The chemical problem at this site is how to cover a greasy helical surface with charges around its edges. The target is the exodeoxyribonuclease 7 small subunit from Mycobacterium xenopi, which presents leucines, valines and a tryptophan alongside several glutamates, so a binder has to accommodate both kinds of chemistry.

Target: MAAEKKDAKPISELEYEQCRDELIEVVRVLEQGGLSLEESLTLWERGEKLAKRCEEHLAGARKRIEDVLGSGDAEGT

Starting 90-residue minibinder: SEEELEEAIKKALIKKIRKVARKANKLIKENADNPKFSEIIKRIKESVDDVEDKVDEQEPFLSIDELLLYKLMVLRAKYLIKNIVKNAKQ

Predicted structure:
């Protein structure tokens, strides 16, 4: 049942897995088709925000790893 | 080995991303002259180009999760164009 949509919840509060799962759903709905132009554009815009949020999560994880590995070594000597 | 399996998965994802991006770019070119959709097609093209640039520039450093995200982004672009074109027949 899709009644449990959290459309009002800010994307900034979503964890990576939640953002990824919502983005997968956006893709699935677009694949099915049958949307009006306005519905398609609305879904595209939400998908854009979700993808950007996912990218922020992944970039943050990479930076933490780089900080752990390189913070005391690669820059020092 | 585990390292060989991971590299095979990444290679398959990169191949899929490029295949989907190629299909999306074909649809973009076929519809680029339609004034009804020029703005949204430009935005879709920018999204596809961004993914292609990141894959081409960062390929050896991208994680499987990053590649899965990029696959979703190009699929989203392809399916959006298809939806828009179908609605234009209305």

All structures and binding changes here were computed, not measured. Edits are always to the binder, and "the parent" means the best design at that point.

The first mutant was L72W/Y79L. In the binder's third helix, L72 lay against target L23, I24 and V27, and Y79 against target V27, L30 and E31. With these edits in place, the binder was predicted to bind worse. W72 reached the same partners, while L79 lost V27, which binder L75 picked up. The tryptophan may have been too bulky, but the edits weren't tested separately.

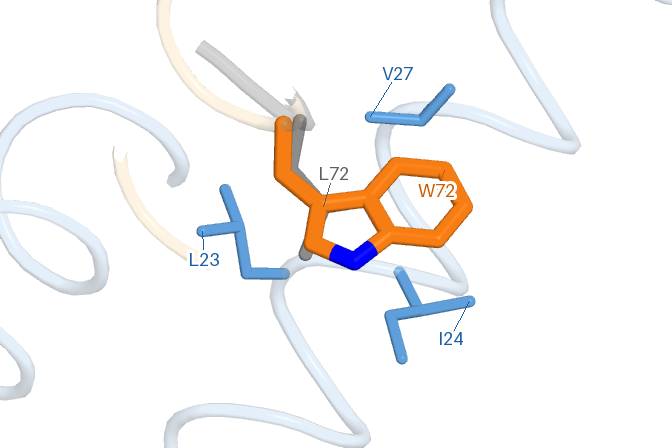
L72W beside target L23, I24 and V27, with the old side chain gray, the new one orange and target residues blue. Throughout, dashed lines are the polar contacts of just the one model drawn; the text follows the consensus of the predictions, so the two can differ.

R43N/D65E changed a second-helix arginine that formed a salt bridge with target E48, and a third-helix aspartate resting on target L58. The parent was expected to be matched. N43 only grazed target W44, while the longer E65 kept L58, hydrogen-bonded to target Y16 and paired with target R20. Either the lost bridge mattered little or the new one offset it.

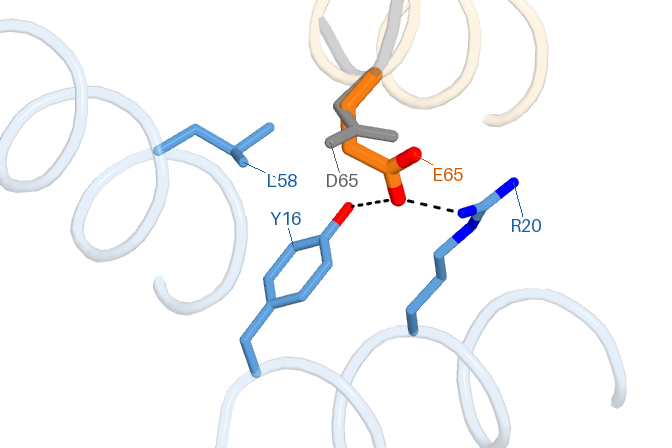
D65E with target Y16, R20 and L58.

R43Q/L72F again replaced the arginine paired with target E48, along with the leucine on target L23, I24 and V27. Predicted affinity showed no real departure from the parent. Q43 hydrogen-bonded to target W44 and F72 kept all three partners, suggesting that the bridge was dispensable and a single ring could fit at 72.

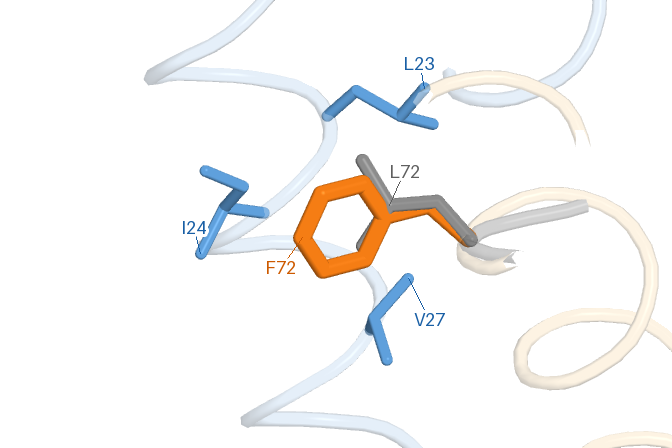
L72F against target L23, I24 and V27.

Y79E/N83Q altered the tyrosine over target V27, L30 and E31, and the asparagine hydrogen-bonded to the backbone of target L30. The modelled binding stayed about the same. E79 lost V27 and sat near the like charge of E31, while Q83 made only glancing contacts. Binder L75 again covered V27, but the contacts don't really explain the tolerance.

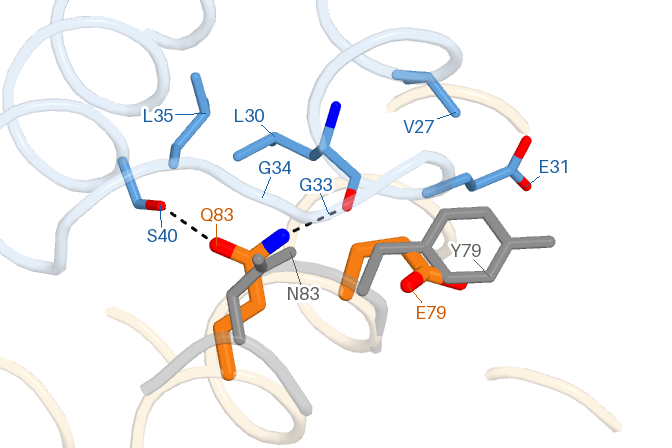
Y79E/N83Q near target V27, L30, E31 and G33.

I40M/L69M put methionines where I40 touched target L41 and L69 sat among target A51, C54, E55 and L58. The parent came out as the better predicted binder. M40 kept L41, but M69 lost A51, and binder D65 moved from L58 to target Y16. Flexible, unbranched chains may have filled these spots less snugly.

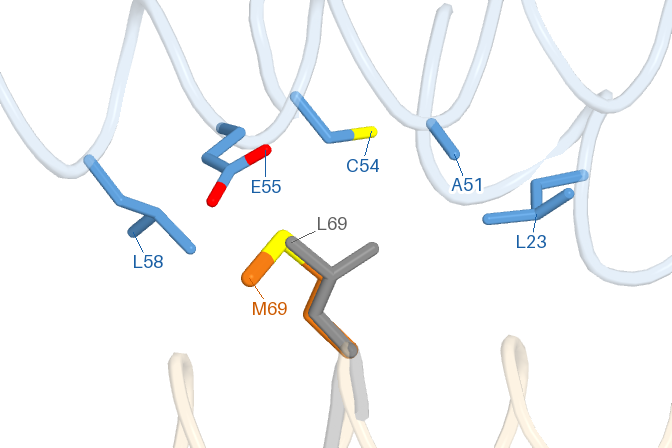
L69M among target A51, C54, E55 and L58.

D65V/E66R replaced two acids lying on target L58, of which E66 also paired with target R62. Computed affinity declined sharply. The binder adopted a different pose, with V65 on target Y16, A51, C54 and L58, and R66 paired with target E55. Putting a positive charge where R62 had found a partner plausibly helped upset the arrangement.

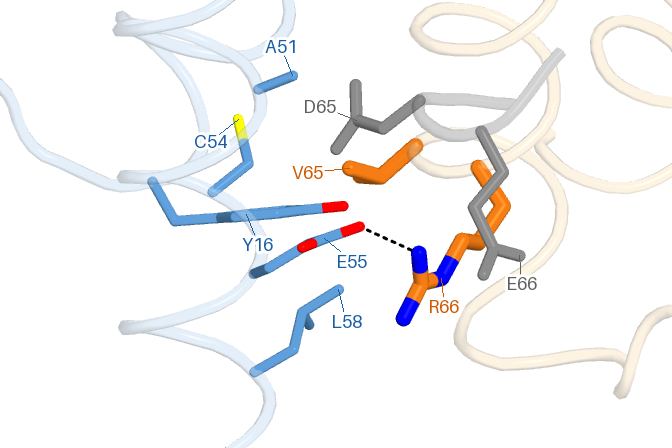
D65V/E66R near target Y16, C54, E55 and L58, with the old binder laid onto the new pose.

R43K/N87I changed the arginine bridging to target E48 and an asparagine near the binder's C-terminus, which touched target S36 and hydrogen-bonded to the backbone of L35. This binder was predicted to bind better, and it became the parent. K43 merely brushed target W44 and E45, while I87 settled on target L37. Binder I40 also gained W44, and R76 gained target L30. Covering an exposed leucine with isoleucine is an appealing explanation, though neither edit was isolated.

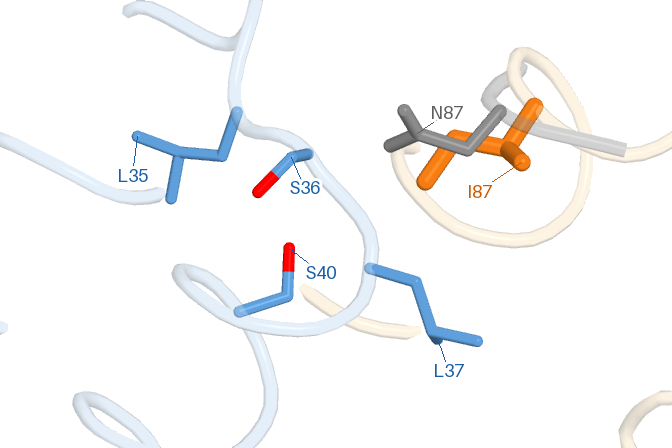
N87I beside target L35, S36 and L37.

S47P/R76I came at the middle of the interface. S47 rested on target W44, while R76 stretched across target V26, L30, W44, G47 and E48, bonding to the W44 backbone and pairing with E48. The mutant was expected to match its parent. P47 hardly reached E48, and I76 turned to target L23, V26, V27 and L30. Nonpolar packing may have compensated for the lost polar bonds.

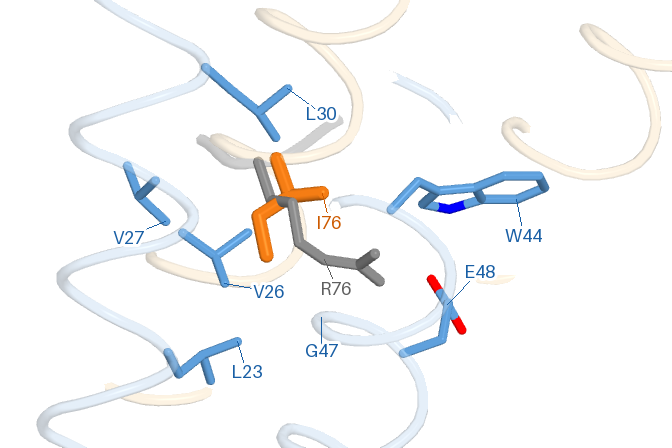
R76I among target L23, V26, V27, L30 and W44.

E66I/L72F replaced the glutamate on target L58 and R62, and the leucine on target L23, I24 and V27. Predicted affinity fell. F72 kept its partners, and I66 kept L58 but could not pair with R62. Since F72 had been tolerated in an earlier mutant, the missing acid was the likelier cause.

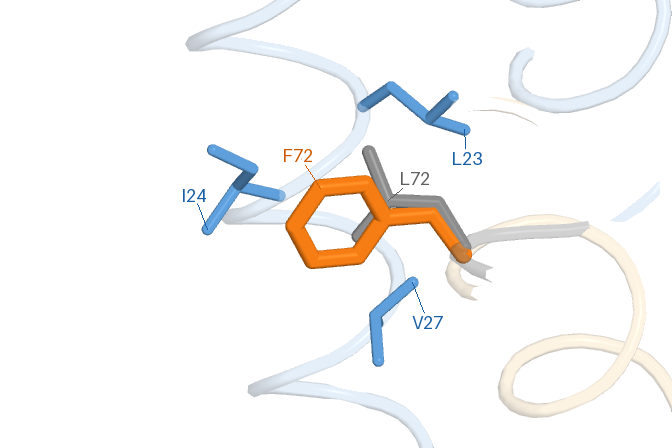
L72F with target L23, I24 and V27.

F37I/R76E changed a loop phenylalanine touching target L37 and the arginine spanning target V26 to E48. With both in place, modelled binding was about the same. I37 made no lasting contact, and E76 lay on target W44 and G47, close to the like charge of E48. Binder S47 gained a hydrogen bond to E48, which may have helped, but evidently 76 did not have to be positive.

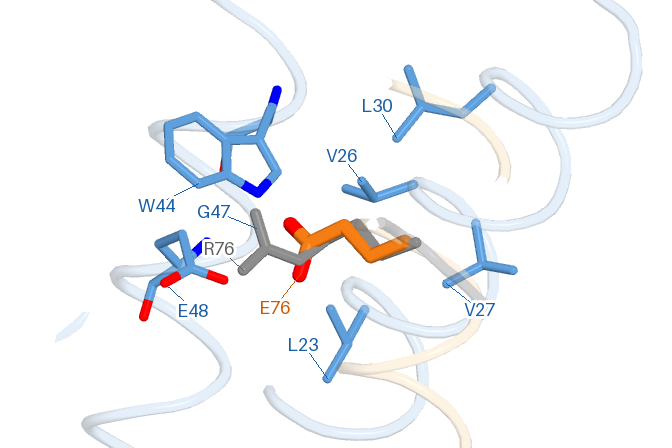
R76E near target W44, G47 and E48.

I40L/R76Y altered the isoleucine on target L41 and W44, plus the same central arginine. The parent was predicted to be the far better binder. L40 lost L41. Y76 kept much of the arginine's packing and hydrogen-bonded to the target backbone at W44 and E48, but binder S47 and A77 lost W44, and L72 lost target V27. A rigid ring may have pushed its neighbours off the surface.

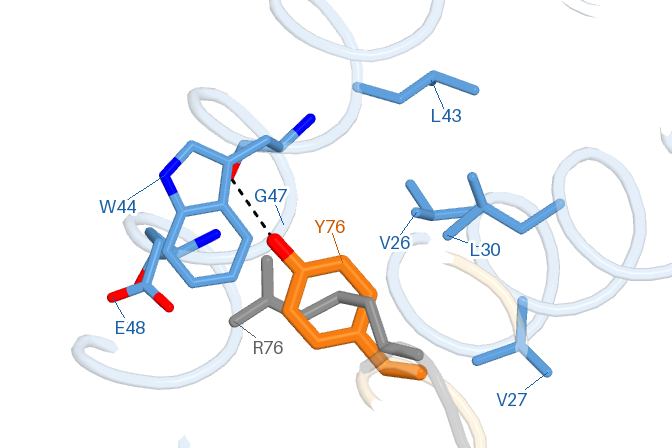
R76Y against target V26, L30, W44, G47 and E48.

L62F/E66D changed a loop leucine that just reached target R62 and the glutamate paired with that arginine. Computed affinity was essentially unchanged. F62 leaned on R62, while D66 preserved both the salt bridge and the contact with target L58. Charge seemed to matter more than length at 66.

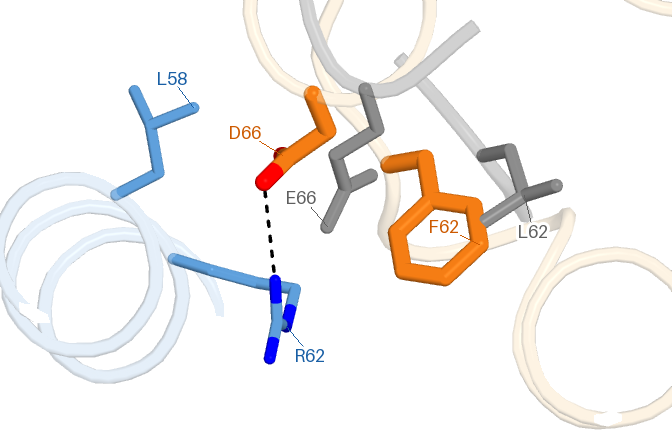
L62F/E66D beside target L58 and R62.

S63A/L69I involved a loop serine with no consistent target contact and the leucine on target C54, E55 and L58. The binder was expected to bind about as well as before. A63 skimmed target R62, and I69 kept C54 and L58 while trading E55 for target Y16 and R20. Another branched hydrophobe apparently served here.

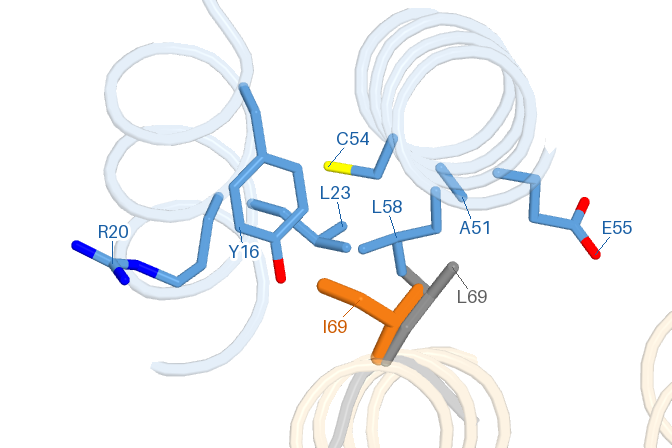
L69I among target Y16, R20, C54 and L58.

D65T/Y79F replaced the aspartate on target L58 and took the hydroxyl off the tyrosine over target V27, L30 and E31. The parent was far ahead in predicted binding. The pose shifted, leaving T65 on target C54 and L58 and F79 over at target S40, while binder I40 and I44 lost target W44. As with valine, a neutral, beta-branched residue at 65 accompanied a rearrangement, though the lost hydroxyl could also have contributed.

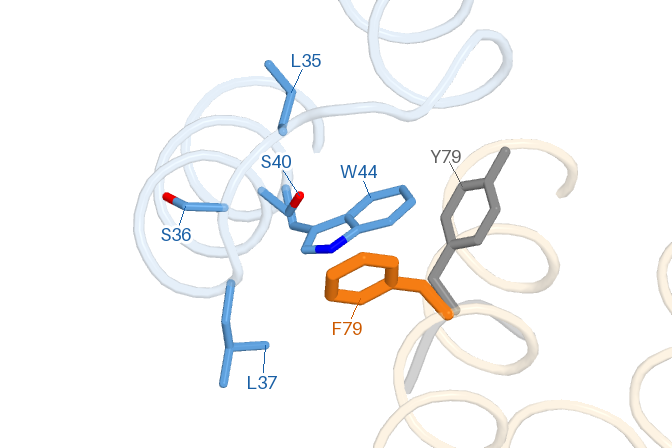
Y79F near target L37, S40 and W44, with the old binder laid onto the new pose.

E66V/R76H removed the acid paired with target R62 and the arginine bonded to target W44 and E48. Predicted affinity dropped steeply. V66 retained only target L58. H76 contacted target V27, L30, W44, G47 and E48 without the arginine's polar bonds, and binder L72 again lost V27. Both a missing acid at 66 and a ring at 76 had appeared in earlier declines, so either could have been responsible.

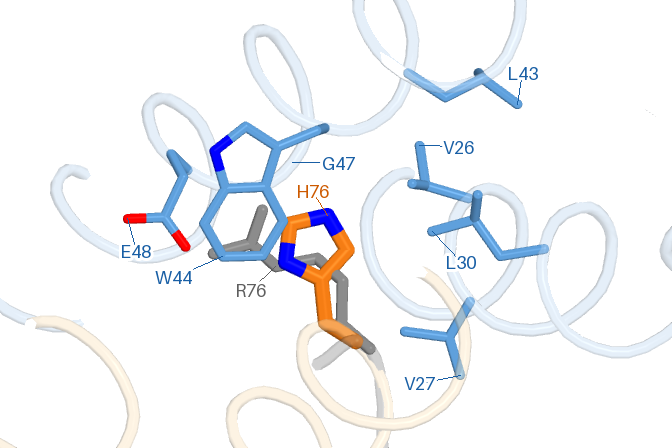
R76H against target V27, L30, W44, G47 and E48.

L80M/N83H changed the leucine on target S40 and W44, and an asparagine that by now only skirted target G33, G34, L35 and S40. This binder was modelled as binding better and became the parent. M80 kept both partners and added target L41, while H83 lay against L35 and hydrogen-bonded to its backbone. Both plausibly tightened the fit around the target's loop and the helix following it.

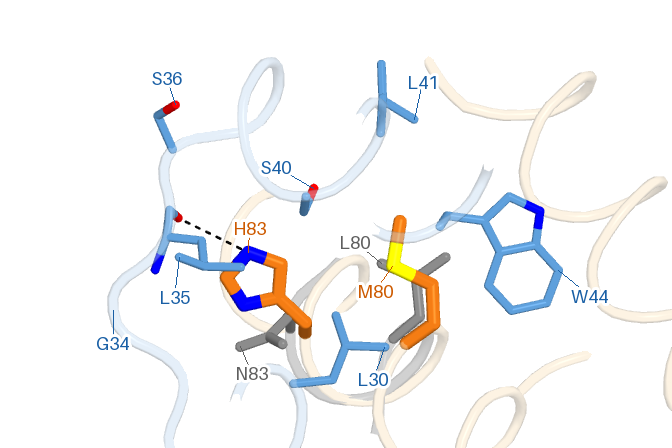
L80M/N83H with target L35, S40, L41 and W44.

R76Q/H83N replaced the arginine on target V26, W44, G47 and E48, and reverted the histidine on target L35. The parent was expected to be matched, and it was retained. Q76 kept W44 and G47 and hydrogen-bonded to E48, while N83 bonded to the backbone of target L30. This hints that M80 mattered more than H83 in the previous gain, although Q76 muddied the comparison.

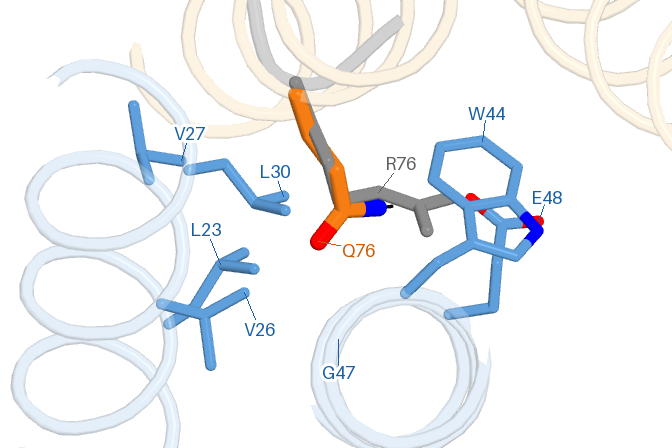
R76Q near target W44, G47 and E48.

The best design overall carried R43K/L80M/N83H/N87I. It was predicted to bind far better than the starting design, with a confidently modelled interface.

Final binder: SEEELEEAIKKALIKKIRKVARKANKLIKENADNPKFSEIIKKIKESVDDVEDKVDEQEPFLSIDELLLYKLMVLRAKYMIKHIVKIAKQ

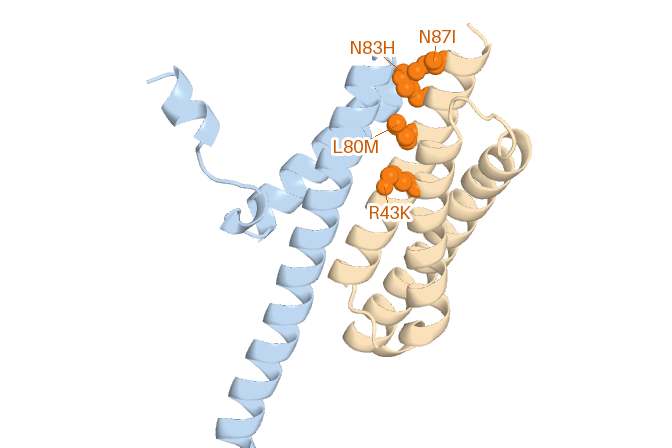
The whole final complex, with the target pale blue, the binder pale orange and side chains that differ from the start as orange spheres.

For this target, the predictions favored a long hydrophobic stripe on the binder's third helix: leucine or isoleucine at 69 against target C54 and L58, leucine at 72 on target L23, I24 and V27, methionine at 80 on target L41 and W44, and isoleucine at 87 on target L37. Binder I40, I44 and A77 helped cover W44, and both mutants that replaced I40 fared worse. Tyrosine at 79 suited target V27, L30 and E31, though glutamate was tolerated, and histidine or asparagine at 83 could bond to the target backbone.

They also favored an acid at 66 for target R62, and another at 65, whereas the salt bridges to target E48 looked optional. Position 76 accepted arginine, glutamine, glutamate or isoleucine. The things to avoid were rings at 76, valine or threonine at 65 and loss of the acid at 66, and more tentatively tryptophan at 72, methionine at 69 and leucine or phenylalanine at 79. Every mutant carried two edits, so all of these preferences remain inferences from paired changes.